# Designing a minibinder against an anthranilate synthase subunit

An isoleucine sits in a surface loop of aminodeoxychorismate/anthranilate synthase component II from a Bacteroidales bacterium, with a serine on one side and a methionine on the other. This mix of greasy and polar groups is part of the site covered by an 87-residue minibinder.

Target sequence: MKVLLIDNNDSFTFNLLQLLRESGLCETVVIPYDEVTEQVIEKADRIIISPGPGIPDDFPNLERWILNFAAQKPFLGICLGLEAIAEAYGARLIQSGKVFHGITKSTRITAPDHPIFRGIPLNFRAGLYHSWILDEIHIPDCIEILARADDDIIMAIKHKKFNLTGLQFHPESIMTKHGSKMICNWLSE

Starting binder: ETNREKFMRLLRKMLNETIDWEQPPTSESTLLFEEAEATMMGAGMGLSDEDFKKLVDILEKLGELFPDHKGLADELIETLKEYYAEQ

Structure prediction before any mutation:
């Protein structure tokens, strides 16, 4: 199974790549955002959108690729990648007023039947490294919320029809206790 | 396995064996692990002299907080030295 990891100039890309390699479930191709083509996406079995600096507007091709390939390819979006998936379908971002660097939040699974959470405790701690969150007031009907922080920040989403999953936390962070299992669950679905 | 990958694997191992996930995320040990990871992330492909010194200090403090895991903290420091030497 071939996984394309779209690298949005993120320092966590090495951790994510290490996690994918340690799973033993896939061959991973890492392509910098500026070098990704639709032909590379077409050759992959699954797509991961890495975290990255800024907002989806700084990476306009992400929306295009998500929309063009949603019916054909599973996508997993992490932080920036969640935001890109959500905005592609009409959600909005708001600034949290705080920068989340090197902190953890208690996270509650609200959709325990989703495959990514198989064997994951309903409450777990997740590492956060961003300052943008989804605006709950503007969540489109096609998006389902899968998990929330204890202060109700949206922490995971899926598209109701297409195989698009987003995590607002870093499963590749050592501070996310079950992150490796979530990645293995997603790769195995 | 690269030295960076070995370091991160051992760091995760030490965290999983020492941290009390039921405690608030503001404990001293939690903050030290968070700072170690953040420093490795900020360094990218290479450690500055400042980052190296910071990480050694963090690992020494973790070894003091968890004496039963001092051997793992020492292995982390040695792995970090090997990674730093590649720069």
């Amino acid at each position: 199974m071939k996984v394309l990891l779209i690298d949005n100039n993120d320092s966590f890309t090495f951790n994510l790549l290490q996690l994918l390699r340690e799973s033993g479930l896939c061959e991973t191709v890492v392509i910098p955002y500026d070098e990704v083509t639709e032909q590379v996406i077409e050759k992959a079995d699954r797509i991961i959108i890495s975290p990255g600096p800024g907002i989806p507007d700084d990476f306009p091709n992400l929306e295009r690729w998500i929309l063009n390939f949603a019916a054909q390819k599973p996508f997993l979006g992490i932080c920036l990648g969640l935001e890109a998936i959500a905005e592609a379908y009409g959600a909005r971002l708001i600034q949290s007023g705080k920068v989340f660097h090197g902190i953890t939040k208690s996270t509650r699974i609200t959709a325990p039947d989703h495959p990514i959470f198989r064997g994951i405790p309903l409450n777990f701690r997740a590492g956060l490294y961003h300052s943008w969150i989804l605006d709950e007031i503007h969540i489109p009907d096609c998006i389902e919320i899968l998990a929330r922080a204890d202060d109700d920040i949206i922490m995971a989403i899926k598209h109701k029809k297409f195989n698009l999953t987003g995590l607002q936390f870093h499963p590749e962070s050592i501070m996310t206790k079950h992150g490796s299992k979530m990645i293995c669950n997603w790769l195995s679905e | 396995e690269t030295n960076r990958e070995k370091f991160m694997r051992l760091l995760r191992k030490m965290l999983n064996e020492t941290i009390d996930w039921e405690q608030p995320p503001t404990s001293e040990s939690t903050l030290l692990f968070e700072e170690a990871e953040a420093t490795m992330m900020g360094a990218g492909m290479g450690l500055s002299d400042e980052d190296f010194k910071k990480l050694v200090d963090i690992l020494e403090k973790l070894g003091e907080l968890f004496p039963d895991h001092k051997g793992l903290a020492d292995e982390l420091i040695e792995t970090l030295k090997e990674y730093y030497a590649e720069q």

The binder's first two helices meet the target around Ile174 and along the helix carrying Phe14, Asn15 and Gln18. The loop between them reaches a target strand at Arg125. Each step edits the best design so far, called the parent. All structures here are computed models, and the effects on binding are predicted from them rather than measured.

## 1. E37R and M41N

With E37R and M41N in helix 2, predicted affinity falls sharply. The binder's Glu37 hydrogen-bonds to target Tyr129, Ser173 and the backbone of Ile174, and arginine keeps none of these bonds. Asn41 gives up methionine's packing against target Ser11 and Phe12, and the whole binder shifts. Either edit could be responsible.

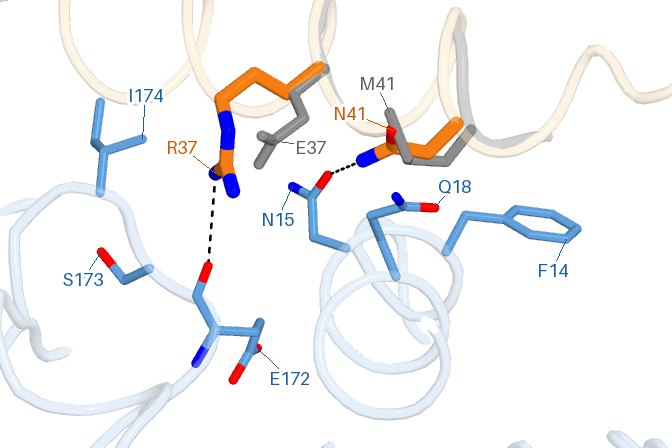
E37R and M41N near target Asn15 and Ile174, with the old binder laid onto the new pose, old side chains gray, new ones orange and target residues blue. Throughout, dashed lines are the polar contacts of just the one model drawn; only those that persist from model to model count as bonds in the text.

## 2. R4D and P25G

R4D and P25G together are predicted to be harmful. In the parent, Arg4 in helix 1 lies against target Phe14 and hydrogen-bonds to Asn15, while Pro25 in the loop rests on target Arg125. Neither replacement keeps a stable contact, probably because both are too small to reach.

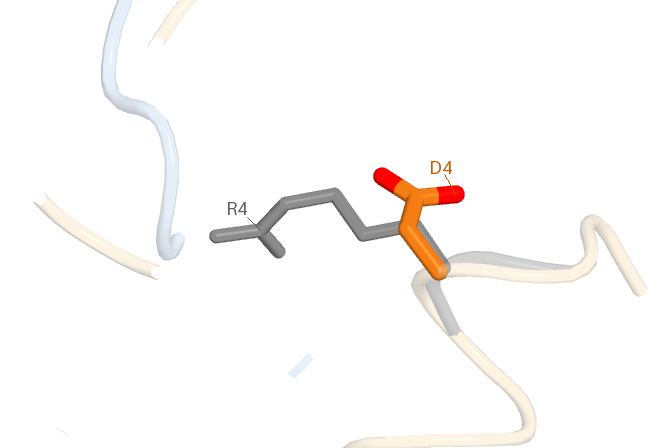
R4D, with the old binder laid onto the new pose and no target residue close enough to draw.

## 3. E5Y and R9Y

E5Y and R9Y put two tyrosines on helix 1, and predicted affinity is lower. Tyr5 still touches target Gln18, but a neutral ring cannot replace glutamate's salt bridge to target Arg21. Position 9 makes little contact before or after, so the lost charge pair is the likelier cause.

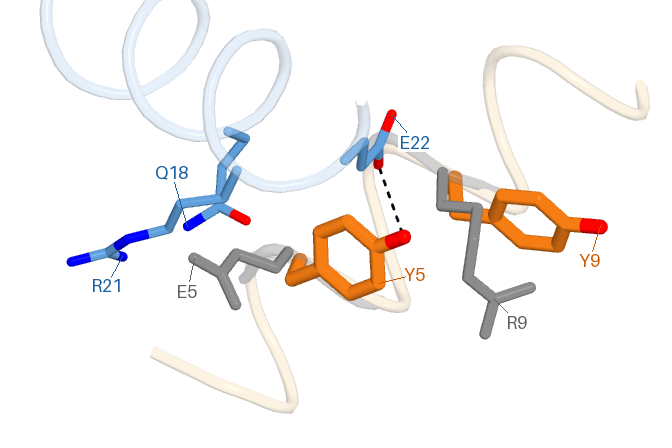
E5Y and R9Y beside target Gln18, Arg21 and Glu22.

## 4. P25Y and E37M

Predicted affinity is far lower after P25Y and E37M. The binder cannot be placed reliably, so there are no new contacts to interpret. One plausible cause is that methionine lacks the carboxylate with which Glu37 accepts hydrogen bonds.

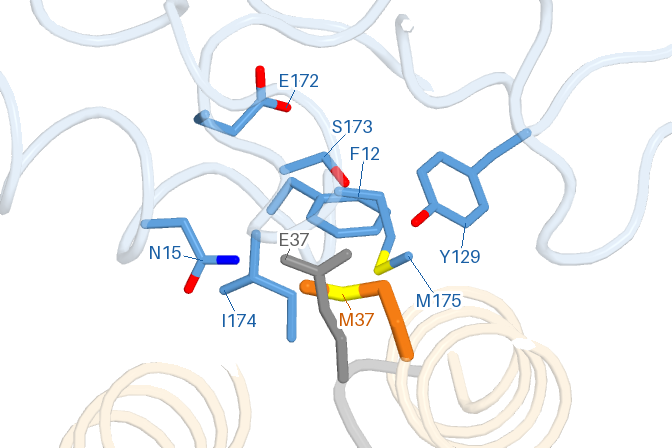
E37M with target Tyr129, Ser173 and Ile174.

## 5. W21D and M41F

The pair W21D and M41F is predicted to be harmless but brings no gain, so the parent stays. Asp21 trades tryptophan's packing on target Arg125 and Met175 for a salt bridge to Lys177. Phe41 keeps contact with target Ser11 and Phe12 and reaches Tyr129. A loss in the loop may cancel a gain on the helix.

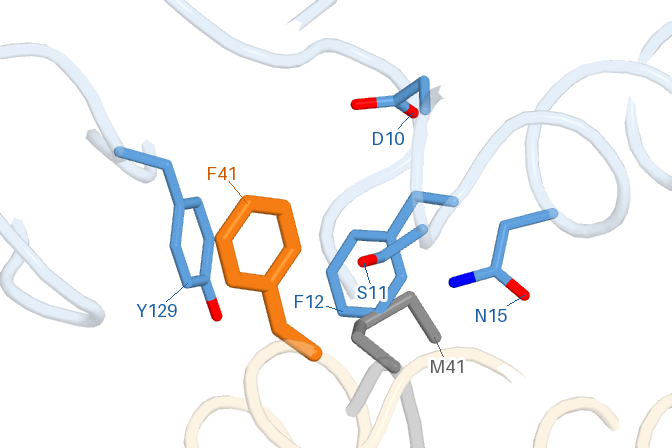
M41F among target Ser11, Phe12 and Tyr129.

## 6. P25L and M41F

When M41F comes with P25L, predicted affinity rises. Phe41 again meets the target's aromatic Phe12 and Tyr129, while Leu25 touches target Thr104 as well as Arg125. Broader packing probably outweighs the contacts lost at the binder's Arg4, though neither edit is tested alone. Both carry forward.

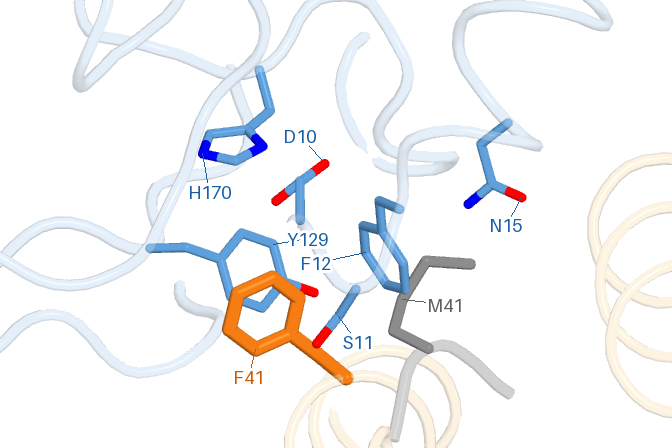
M41F with target Phe12, Asn15 and Tyr129.

## 7. M8Y and A38E

M8Y and A38E are predicted to be helpful, and both join the parent. Met8 in helix 1 touches only target Phe12. Tyr8 instead spans target Asn15, Gln18, Leu19 and Ile174 and hydrogen-bonds to the backbone of Glu172, a setting that seems to suit a ring with a polar tip. Glu38 may also contribute, replacing alanine's contact at target Gly102 with a hydrogen bond to His101.

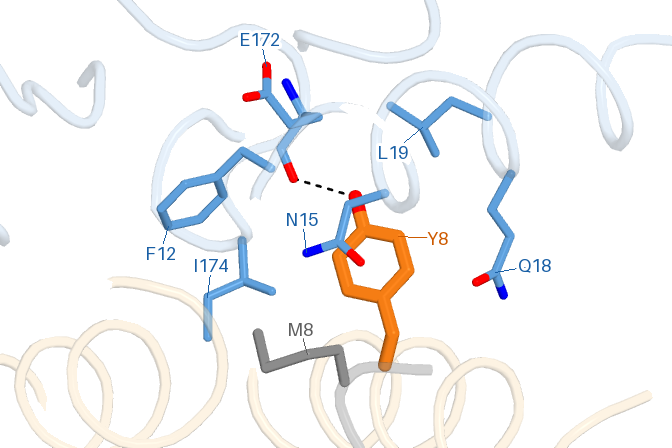
M8Y among target Asn15, Gln18, Leu19, Glu172 and Ile174.

## 8. R4Y and E37S

Predicted affinity falls with R4Y and E37S. Tyr4 leans on target Phe14 but drops arginine's hydrogen bonds to Ser11 and Asn15. Ser37 still touches target Ile174, yet appears too short for glutamate's hydrogen bonds. Both positions are left with packing alone.

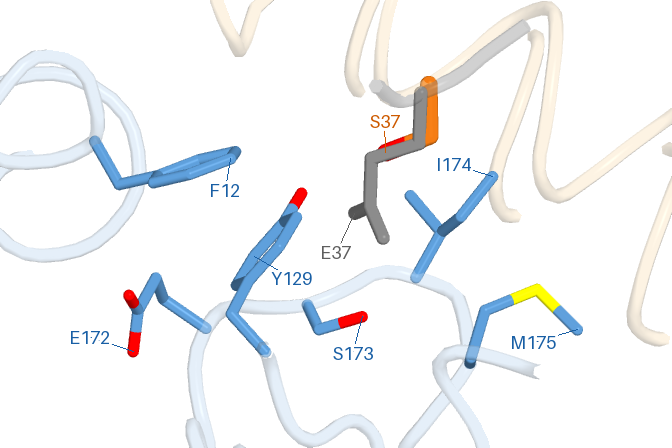
E37S facing target Tyr129, Ser173 and Ile174.

## 9. L15V, W21Y and T26D

After L15V, W21Y and T26D, predicted affinity is higher, making this the new parent. Tyr21 leaves target Met175 and Lys177 to lie along the strand residues Ser106, Asn123, Phe124 and Arg125. Val15 keeps leucine's contacts with target Ile174 and Met175, and position 26 has no lasting contact either way. The tyrosine is the most visible change, but its share of the gain is unknown.

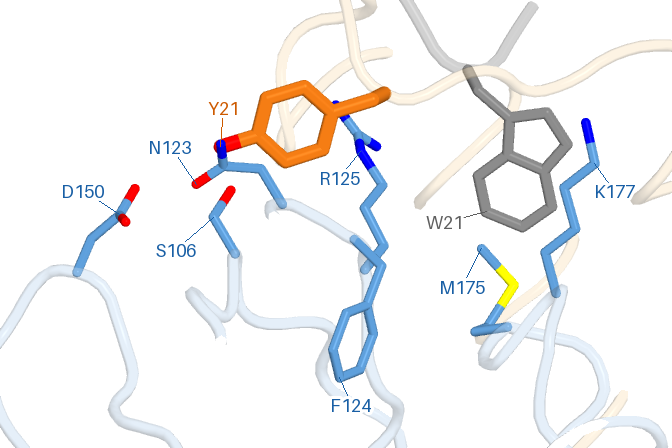
W21Y with target Ser106, Asn123, Phe124 and Arg125.

## 10. R4Y and S48T

Combining R4Y with S48T is predicted to be very harmful. Tyr4 keeps a hydrogen bond to target Asn15 but loses Phe14, and the binder's Tyr8 lets go of target Gln18 and Glu172. Position 48 stays off the interface, so a disturbance along helix 1 seems the likelier explanation.

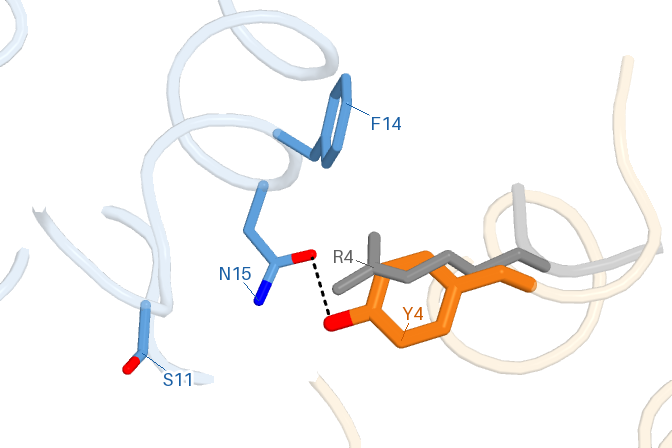
R4Y near target Ser11, Phe14 and Asn15.

## 11. E34Q and E37F

E34Q and E37F remove two charges from helix 2, and predicted affinity falls steeply. Gln34 preserves most of glutamate's contacts, including the hydrogen bonds to target Thr104. Phe37 packs against the same residues as Glu37 but cannot hydrogen-bond to target Tyr129, Ser173 or Ile174. Filling this space is apparently not enough.

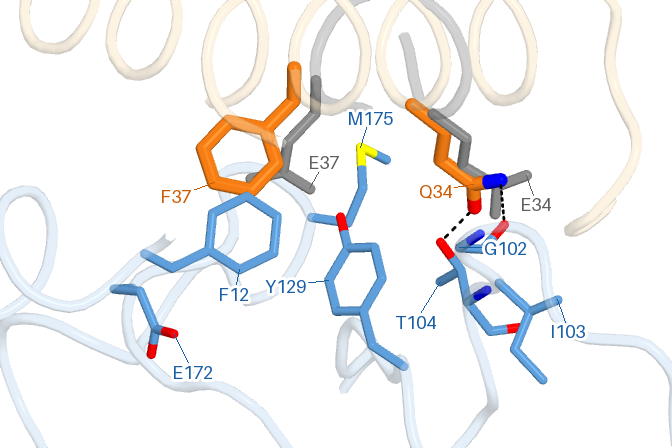
E34Q and E37F with target Phe12, Thr104, Tyr129 and Met175.

## 12. R4K, Y8L and Y21A

With R4K, Y8L and Y21A, predicted affinity is much lower. No dependable pose emerges to show why. Both tyrosines have broad contacts in the parent, so removing them together probably takes away support in two places.

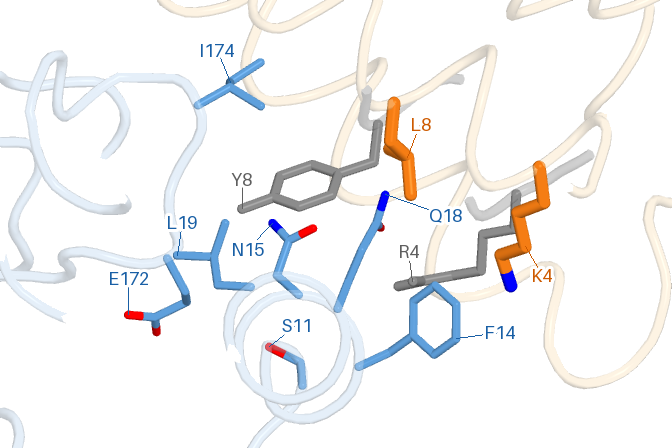
Y8L and R4K near target Phe14, Asn15, Gln18 and Ile174.

## 13. R12Y, E38K and F41H

R12Y, E38K and F41H are predicted to be strongly harmful as a set. Tyr12 reaches target Lys177 but forfeits arginine's salt bridge to target Glu22 and its packing on Leu19. His41 puts a more polar ring against target Phe12, while Lys38, like the glutamate before it, only grazes the target. The salt bridge is one suspect among several.

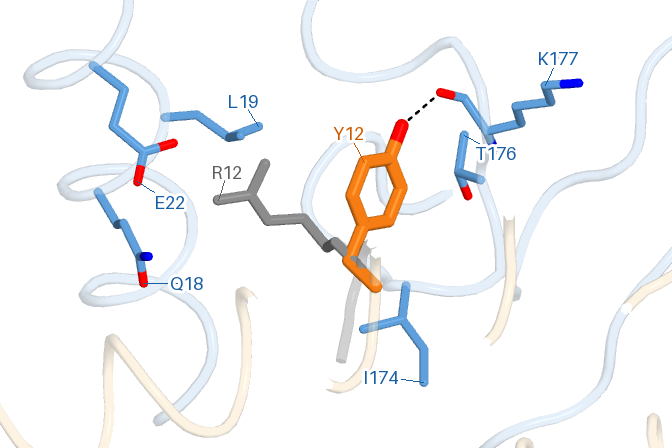
R12Y with target Leu19, Glu22, Ile174 and Lys177.

## 14. Y8F, E34S and F41Y

Predicted affinity falls a long way with Y8F, E34S and F41Y. Lacking a hydroxyl, Phe8 loses the bond to target Glu172 and touches only Asn15. The short Ser34 holds target Gly102 but misses Ile103, Thr104 and Met175. A new hydrogen bond from Tyr41 to target Asp10 apparently does not compensate.

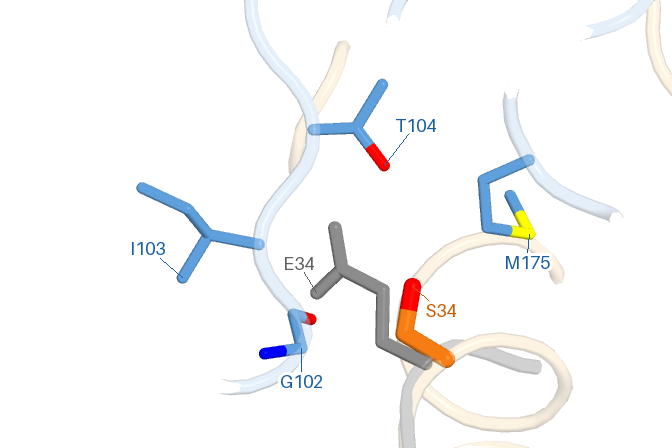
E34S beside target Gly102, Ile103, Thr104 and Met175.

## 15. R4Y and Q23D

R4Y and Q23D leave predicted affinity lower than the parent's. Asp23 retains the hydrogen bond to target Arg125, which uses the binder's backbone. As in step 10, Tyr4 loses target Phe14, and the binder's Tyr8 loses target Gln18 and Glu172, again suggesting a less well seated helix 1.

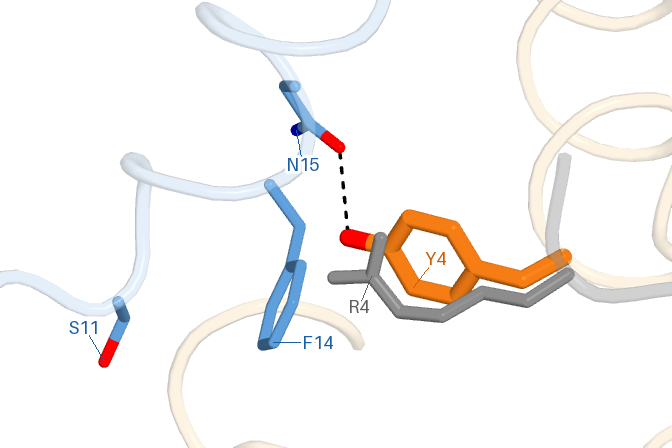
R4Y alongside target Ser11, Phe14 and Asn15.

## 16. R4L, Y8R and L25E

The trio R4L, Y8R and L25E is predicted to be very harmful. Leu4 cannot hydrogen-bond to target Asn15. Arg8 keeps the bond to target Glu172 but loses the nonpolar Leu19 and Ile174, hinting that tyrosine's ring matters too. Glu25 gains hydrogen bonds to target Ser106 without rescuing the design.

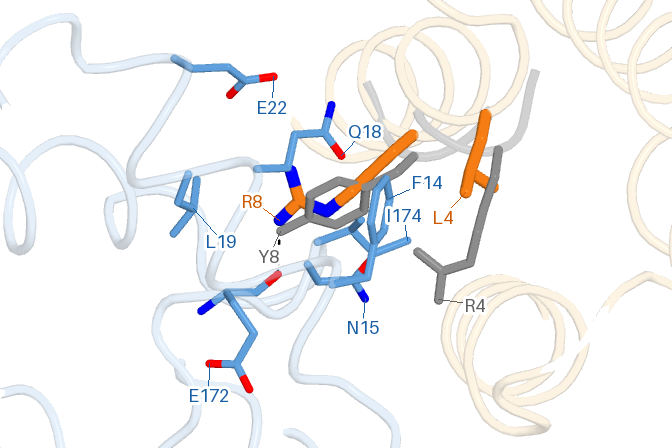
Y8R and R4L with target Phe14, Asn15, Leu19 and Glu172.

## 17. E22G, L25P and G44L

Predicted affinity is far lower with the loop edits E22G, L25P and G44L. Pro25 only brushes target Thr104 and Arg125, where leucine sits closely, and Gly22 loses a faint contact with that arginine. Leu44 adds packing on target Ser11. Moving glycines and proline may also alter the loops' shape and flexibility.

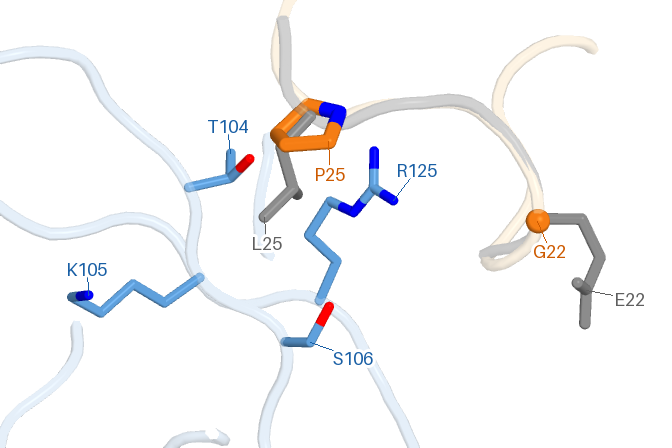
L25P and E22G near target Thr104, Ser106 and Arg125.

## 18. Q23D and E64K

With Q23D and E64K, predicted affinity falls. Asp23 keeps its backbone bond to target Arg125, and position 64 in helix 3 is off the interface, so the local contacts do not explain the result. The binder's Tyr8 and Arg12 lose some contacts, possibly an indirect effect.

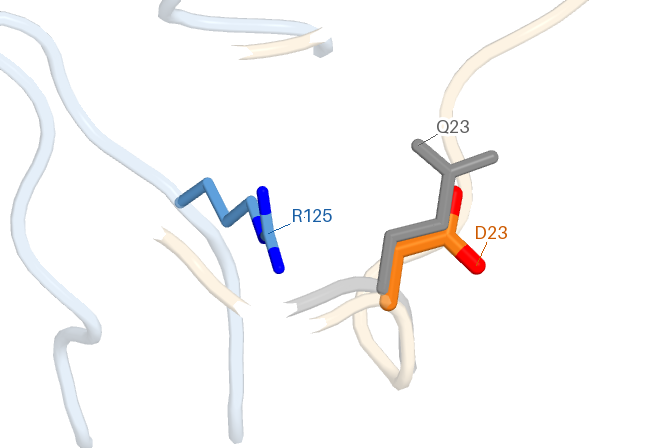
Q23D next to target Arg125.

## The resulting design

The best design comes from step 9 and carries M8Y, L15V, W21Y, P25L, T26D, A38E and M41F. Its predicted affinity is far higher than that of the starting binder, and its interface is modelled with confidence.

Final sequence: ETNREKFYRLLRKMVNETIDYEQPLDSESTLLFEEAEETMFGAGMGLSDEDFKKLVDILEKLGELFPDHKGLADELIETLKEYYAEQ

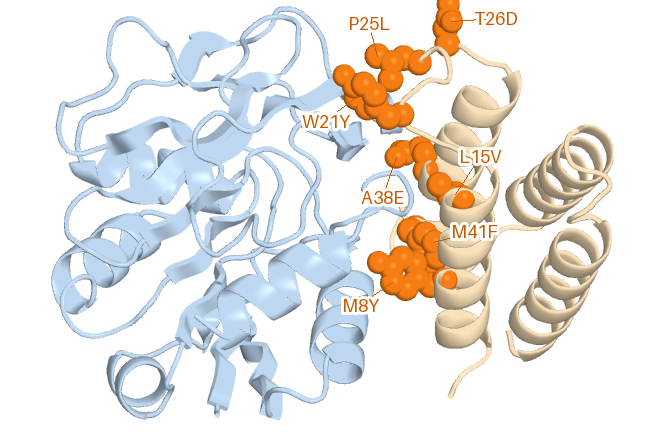
The final complex, with the target pale blue, the binder pale orange and side chains that differ from the start as orange spheres.

## What this target wants

The predictions favor nonpolar packing around target Ile174 and Met175, supplied by the binder's Leu11, Val15 and Phe33, with well-placed polar groups beside it. Glu37 is the clearest case: it bonds to target Tyr129, Ser173 and the Ile174 backbone, and every design that replaces it fares worse. The binder's Glu34 supplies a long polar side chain that reaches target Thr104.

The favored design also has three aromatic contacts. Tyr8 links the target's helix to its Glu172 loop, Tyr21 lies on the target's strands with Leu25 nearby, and Phe41 covers target Phe12. Along helix 1, Arg4 engages target Phe14 and Asn15, Glu5 pairs with target Arg21, and Arg12 pairs with target Glu22.

The predictions argue against replacing the binder's Glu37 or Arg4, trading its salt bridges for rings, swapping out Tyr8, or shrinking residues 21, 25 and 34 to very small side chains. Because every step combines edits, these preferences for single positions remain inferences.